# Fitting a nanobody to single-stranded DNA-binding protein

This site on single-stranded DNA-binding protein is mostly β-strand, with aromatic and aliphatic side chains lying among hydroxyls and charges of both signs. The chemical problem is to cover such a mixed surface while compensating the polar groups that lose their water.

Target sequence: MNDIKLLGRLTGNPELKQSASGRVYAWFTVAVPRQNNREEADFIRCVAFDKLAQAIAQHCGKGRQVLAHGRLQVSTSTDAATQQTRYHHTVVVSNTHFLHDPNRATAAA

Starting nanobody sequence: AVQLQASGGGFVQPGGSLRLSCAASGFTSDDYIIGWFRQAPGKEREFVSAIDWGRGTLYYADSVKGRFTISRDNSKNTVYLQMNSLRAEDTATYYCAALEGDPELWMHPEGYDYWGQGTQVTVSS

The two are predicted to dock like this:
């Protein structure tokens, strides 16, 4: 089983993009406060596809709180010239609940 | 049009080896990634390995690193996946795919633009 839930806030505006074949996707990062030290956060890189990507880009900006559901994808890369190994962790988001919007507070209730 | 043909699957005992081939054609530049993915029945398609054709960067899922080696033959526009020390959990249909868009999508099957037909790999005693 590979199932992850993230409750946190976007660190910036989502990057809505389109692939060569026309598929829409969005990159975003969720800051998740640590349970033992709420002044620290884990920054979790996320990607969404298709209609969900469009919805995230339309409804979310920096600071938007979300509950994201998805799966963790882990991989490595190795640079052929330097032999440097990098680890990559990405959450592929399949569902999102849009929660507190701090920009809504500035625009009046 | 971009076309991908995967081949080389078969039956092998645990600890054995196979080499998969992905023949590619129809690209207009060297700015693409060829990736291998696999799917076992009842499971989601998972990333195995990829090669950035232009830059030569090699990518491996953690579960296959050290056992699988990806390589290419520029003269034949072919990517190879050498699979050593095969285990029962490596049993799956293997697909090769191509990504011309955002290279940051290299481990995400959702982002690949073109897909070949699968080749079956079965590891069983």
């Amino acid at each position: 089983m590979n199932d992850i839930k993230l409750l946190g806030r976007l660190t910036g505006n989502p990057e809505l993009k389109q692939s060569a074949s026309g598929r829409v996707y969005a990159w975003f990062t969720v800051a998740v406060p640590r349970q033992n030290n709420r002044e620290e956060a884990d920054f979790i890189r996320c990607v969404a596809f298709d209609k969900l990507a469009q919805a995230i880009a339309q409804h979310c900006g920096k600071g938007r709180q979300v509950l994201a559901h998805g799966r963790l994808q882990v991989s490595t890369s190795t640079d052929a010239a330097t032999q440097q190994t990098r680890y990559h962790h990405t959450v592929v988001v399949s569902n999102t609940h849009f929660l507190h919007d701090p920009n809504r507070a500035t625009a009046a209730a | 049009a971009v076309q991908l043909q995967a081949s080389g699957g078969g039956f092998v005992q645990p600890g054995g080896s196979l080499r998969l081939s992905c023949a590619a054609s129809g690209f207009t530049s060297d700015d693409y990634i060829i990736g291998w993915f696999r799917q076992a029945p009842g499971k989601e398609r998972e990333f195995v390995s990829a090669i950035d054709w232009g830059r030569g960067t090699l990518y491996y899922a953690d579960s296959v690193k050290g056992r699988f080696t990806i390589s290419r033959d520029n003269s034949k526009n072919t990517v190879y996946l050498q699979m050593n020390s095969l285990r029962a959990e490596d049993t799956a249909t293997y697909y090769c795919a191509a990504l011309e868009g955002d290279p940051e999508l290299w481990m995400h099957p959702e982002g690949y633009d073109y897909w070949g037909q699968g080749t079956q790999v079965t590891v069983s005693s």

All structures and changes in binding described here are computed, and none is measured. Residues are numbered sequentially along each chain, without an antibody numbering scheme.

## 1. H108L

The starting nanobody has no reliably modelled pose, so H108 in its CDR3 has no contacts we can assign. With H108L, recognition of the target is predicted to improve, and this design becomes the current lead. The leucine lies against target F49, Q73 and V92, a largely nonpolar patch that probably suits it better than a polar imidazole.

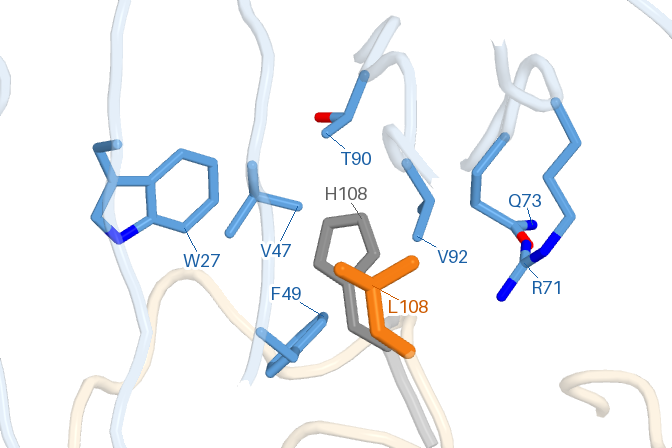
H108L, with the old side chain gray, the new one orange, and target residues including F49, Q73 and V92 blue. Here and below, any dashes link polar atoms that lie close in one sampled model; the description keeps to bonds found in a majority of the models.

## 2. L105Q

L105 in CDR3 rests on target Y25 and W27. Set against the current lead, the L105Q variant is a far weaker predicted binder. It no longer has a dependable pose, which suggests that a polar amide cannot replace leucine's hydrophobic contact with these rings.

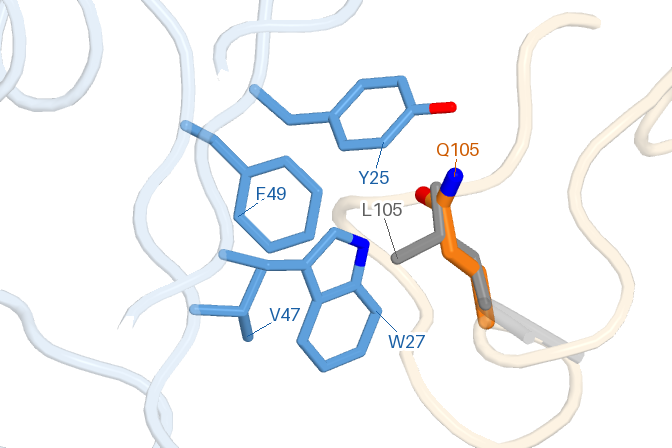
L105Q beside target Y25, W27, V47 and F49.

## 3. D113H

D113 in CDR3 nestles against a target loop, hydrogen-bonding to S19, S21 and the backbone of A20 and S21. D113H is modelled as affinity-lowering. Histidine keeps only packing against target S21, and contacts shift elsewhere: binder D102 loses its bonds to target K17 and W27, while binder E104 takes up K17. A compact carboxylate seems the better acceptor for this cluster of donors.

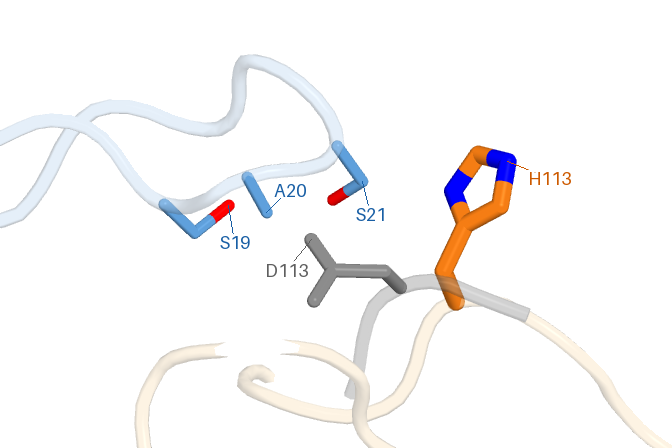
D113H beside target S19, A20 and S21.

## 4. W106L

W106 in CDR3 covers target S75, T76 and H88. The predicted effect of W106L on binding is about nil, and the lead stays. Leucine finds no stable contact, and binder M107 loses target Q73. That so much can go at so little cost suggests the indole contributes little overall.

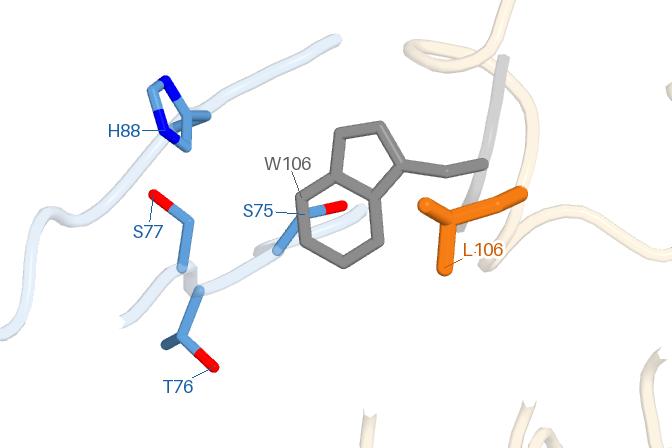
W106L beside target S75, T76, S77 and H88.

## 5. W106H

The same tryptophan, on target S75, T76 and H88, now becomes histidine. With W106H, recognition is expected to improve greatly, and the mutation is carried forward. Histidine keeps target H88 and hydrogen-bonds to S75, while binder F47, Y59 and M107 gain contacts with target S75, H88 and V74, respectively. Since leucine brings no gain, the likely advantage is a smaller side chain that also offers a hydrogen bond.

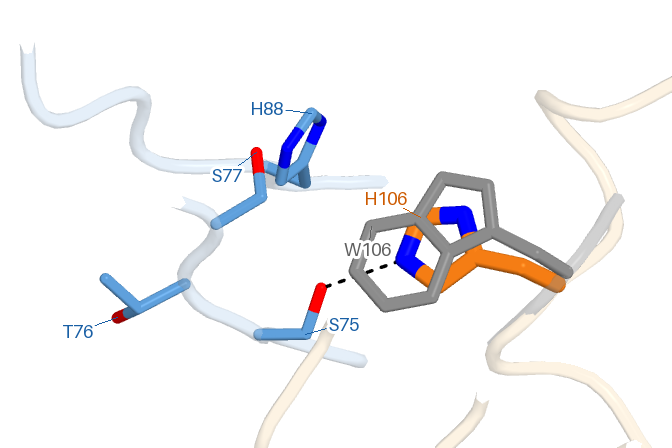
W106H beside target S75, T76, S77 and H88.

## 6. T57I

T57 in CDR2 only grazes target S77. The T57I variant is predicted to bind about as well as the current lead and is not kept. Isoleucine merely brushes target S77 and T78, probably too peripheral a position for extra hydrophobicity to count.

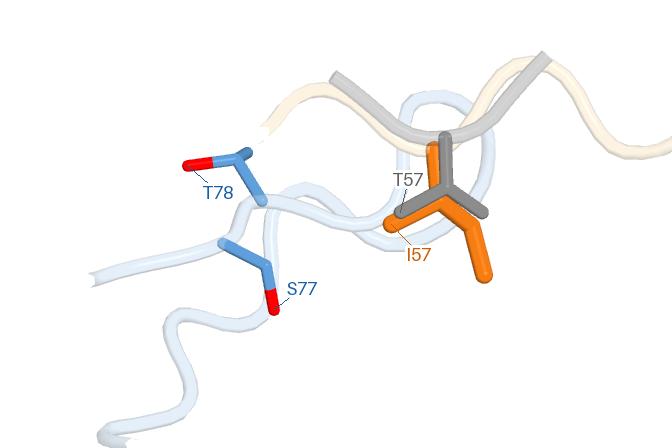
T57I beside target S77 and T78.

## 7. M107K

M107 in CDR3 stretches across target Q73, V74, S75, H88 and H89. M107K is modelled as roughly affinity-preserving, and methionine stays. Lysine retains those contacts and adds a hydrogen bond to target T90. Its methylenes presumably mimic methionine, while the cost of desolvating its charge may cancel the new bond.

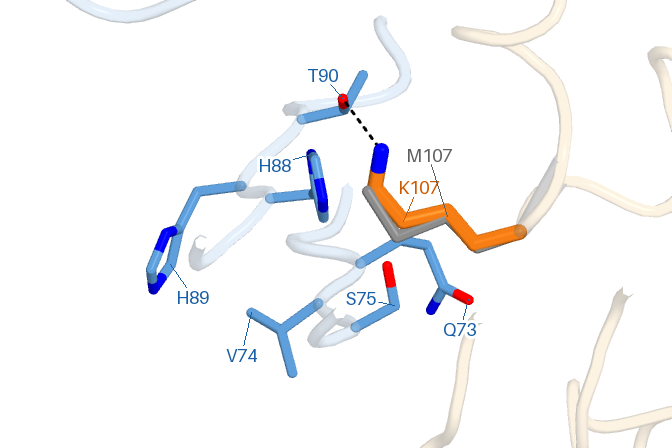
M107K beside target Q73, V74, S75, H88, H89 and T90.

## 8. L108F

Binder L108 sits on target F49, Q73 and V92. The computed effect of L108F on binding is unfavorable. The ring additionally reaches target W27, V47 and T90, but binder D113 loses its hydrogen bond to the target A20 backbone. The extra bulk may disturb how CDR3 seats.

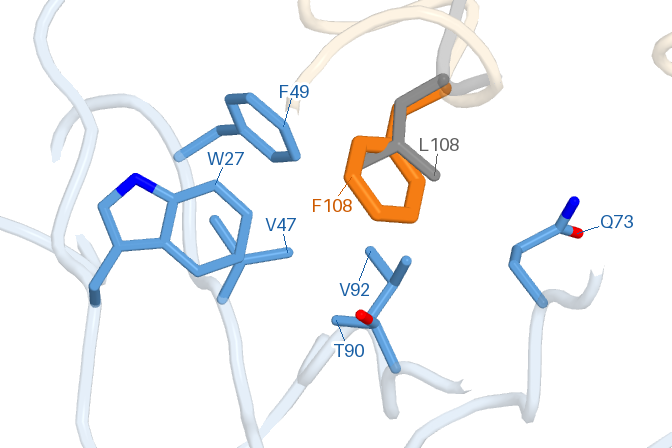
L108F beside target W27, V47, F49, Q73, T90 and V92.

## 9. Y59T

Y59 in CDR2 leans on target S77 and H88. Should Y59T be made, recognition is predicted to deteriorate sharply. Threonine scarcely reaches target T76 and S77. Binder F47 loses its packing and H106 its hydrogen bond with target S75, and the backbone bond between binder Y60 and target T76 goes too. The tyrosine apparently braces this whole side.

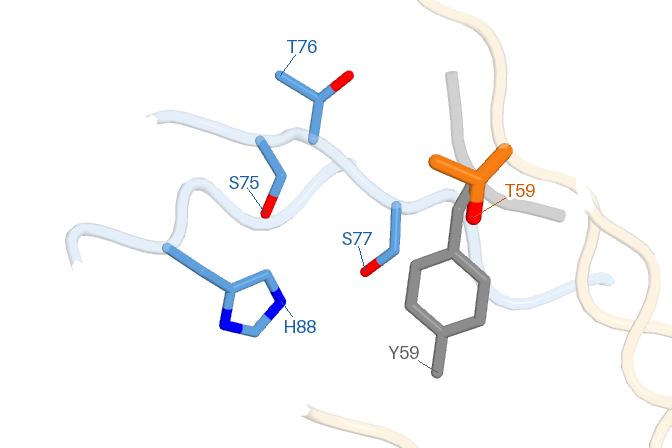
Y59T beside target S75, T76, S77 and H88.

## 10. G111A

G111 in CDR3 makes glancing contact with target F49. The G111A variant is a far weaker predicted binder than the current lead. Alanine does pack against F49, but binder D102 loses its hydrogen bond to target Y25, and binder D113 lets go of target A20. The loop may need glycine's small size or backbone freedom.

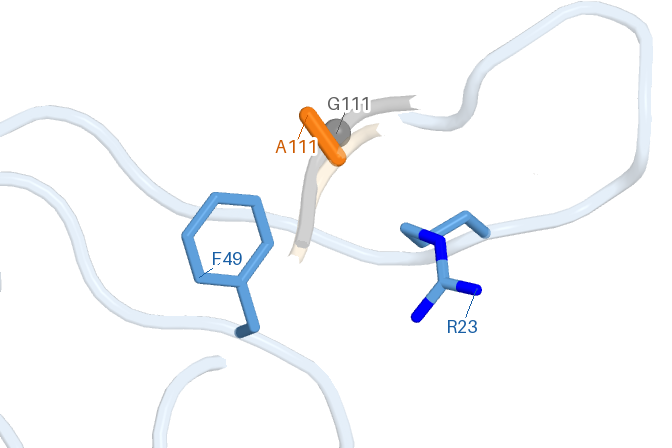
G111A beside target R23 and F49.

## 11. E104R

E104 in CDR3 lies against target W27 and R45. E104R is modelled as affinity-enhancing and joins the current lead. Arginine stays on W27 and forms a salt bridge with target E15, which seems to outweigh having the like charge of target K17 nearby.

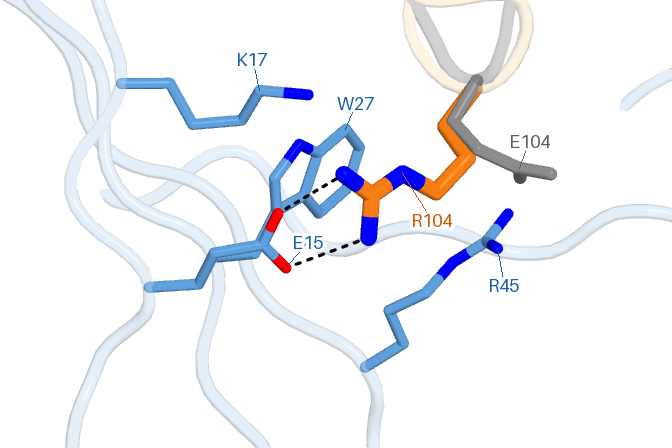
E104R beside target E15, K17, W27 and R45.

## 12. L105I

In the current lead, binder L105 contacts target Y25, W27 and F49. The predicted effect of L105I on binding is strongly unfavorable. Isoleucine meets the same rings, yet binder M107 loses target V74 and S75. Hydrophobicity alone appears insufficient, and β-branching may distort the neighboring stretch of loop.

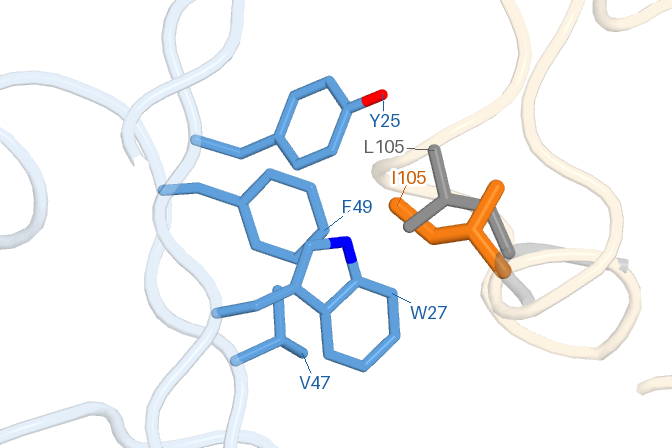
L105I beside target Y25, W27, V47 and F49.

## 13. L58F

L58 in CDR2 skims target T76, S77 and T78. With L58F, recognition is expected to continue essentially unaltered, so leucine stays. Phenylalanine touches the same residues just as lightly, and probably buries little additional surface.

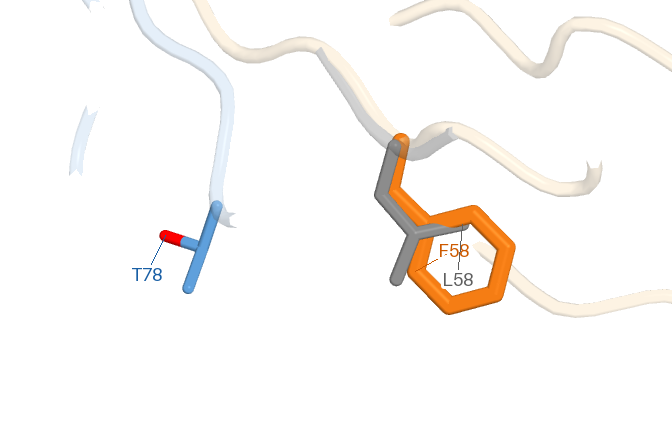
L58F beside target T78.

## 14. M107L

Binder M107 still spans target Q73, V74, S75, H88 and H89. The M107L variant is computed to be a roughly equivalent binder and is not adopted. Leucine holds the first three and gives up the histidines, so those contacts appear dispensable at this position.

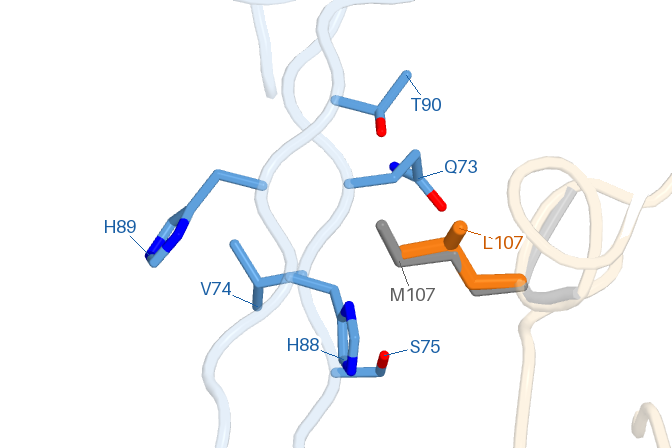
M107L beside target Q73, V74, S75, H88, H89 and T90.

## 15. E110W

E110 in CDR3 forms a salt bridge with target R71, rests on F49 and hydrogen-bonds through its own backbone to R23. E110W is modelled as affinity-lowering. Tryptophan keeps the latter two contacts and adds target V92, but this packing apparently cannot repay the lost ion pair.

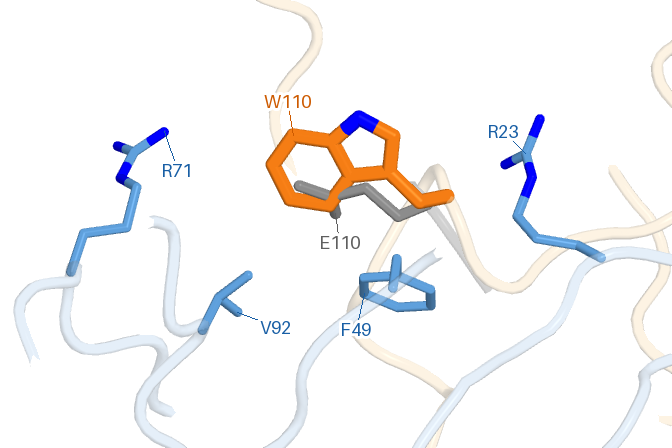
E110W beside target R23, F49, R71 and V92.

## 16. M107Y

Tyrosine now replaces the binder methionine that lies over target Q73, V74, S75, H88 and H89. The computed effect of M107Y on binding is strongly unfavorable. It loses target H89 and hydrogen-bonds to T90. Neither change explains the result, since leucine shares the loss and lysine the bond. Perhaps a rigid ring fits poorly where more flexible chains can adjust.

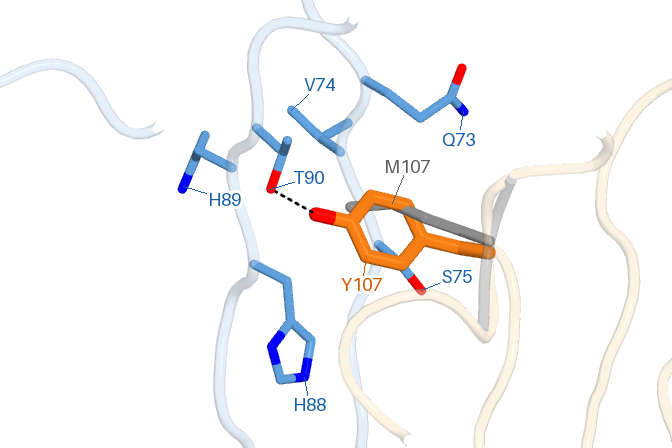
M107Y beside target Q73, V74, S75, H88, H89 and T90.

## 17. L108F

L108F is now made in the lead carrying R104, where binder L108 still contacts target F49, Q73 and V92. Recognition is predicted to deteriorate. The ring adds target V47 and T90, while binder R104 comes close to the like charge of target R45. In both backgrounds, the larger residue seems to gain contact at the expense of fit elsewhere.

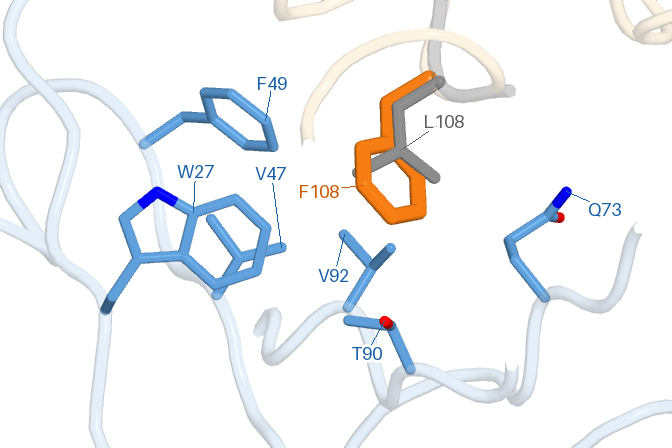
L108F beside target W27, V47, F49, Q73, T90 and V92.

## 18. D102Y

D102 in CDR3 forms a salt bridge with target K17, hydrogen-bonds to Y25 and W27, and packs against Y25. The D102Y variant is a far weaker predicted binder than the current lead. No trustworthy pose remains, probably because a bulky neutral ring cannot sustain the carboxylate's polar network.

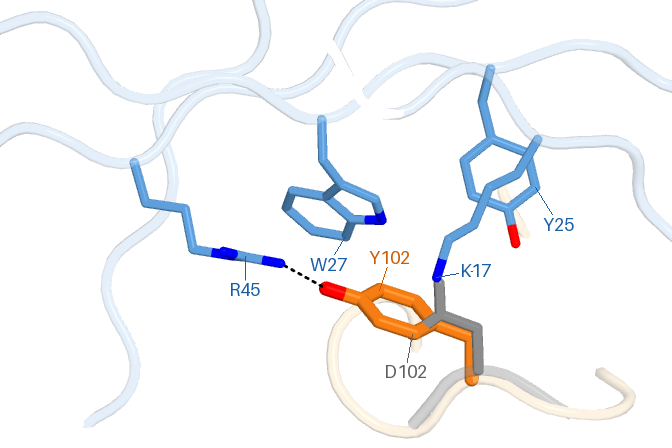
D102Y beside target K17, Y25, W27 and R45.

## What this target wants

The best design combines H108L, W106H and E104R. It has a confidently modelled interface and is predicted to bind far better than the start.

Final nanobody sequence: AVQLQASGGGFVQPGGSLRLSCAASGFTSDDYIIGWFRQAPGKEREFVSAIDWGRGTLYYADSVKGRFTISRDNSKNTVYLQMNSLRAEDTATYYCAALEGDPRLHMLPEGYDYWGQGTQVTVSS

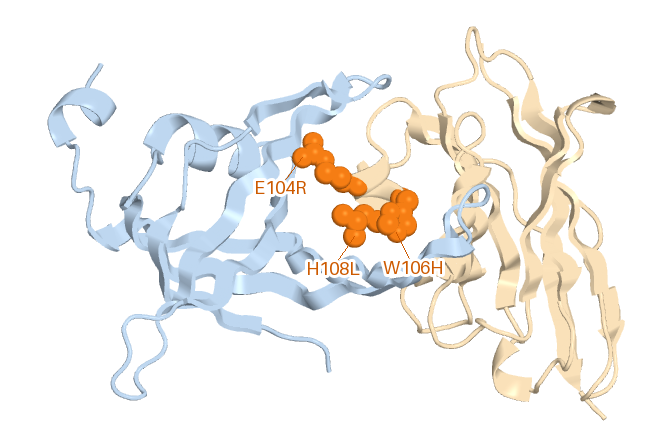
The final complex, with the target pale blue, the binder pale orange, and the side chains changed by E104R, W106H and H108L as orange spheres.

The predictions favor an interface carried by CDR3, with leucine at binder 105 on target Y25, W27 and F49, and another leucine at 108 on target F49, Q73 and V92. Beside them, a compact hydrogen-bonding histidine at 106 suits target S75, and the Y59 ring in CDR2 supports that flank. Binder 107 accepts methionine, lysine or leucine, while the mutations tried at 57 and 58 make little difference.

Around this core, the predictions favor charged side chains with specific partners: binder D102 with target K17, R104 with target E15, E110 with target R71, and D113 with the donors of target S19 to S21. They argue against trading those carboxylates for rings, placing a polar or β-branched residue at 105, putting aromatic bulk at 107 or 108, shrinking Y59, or adding even a methyl group to G111.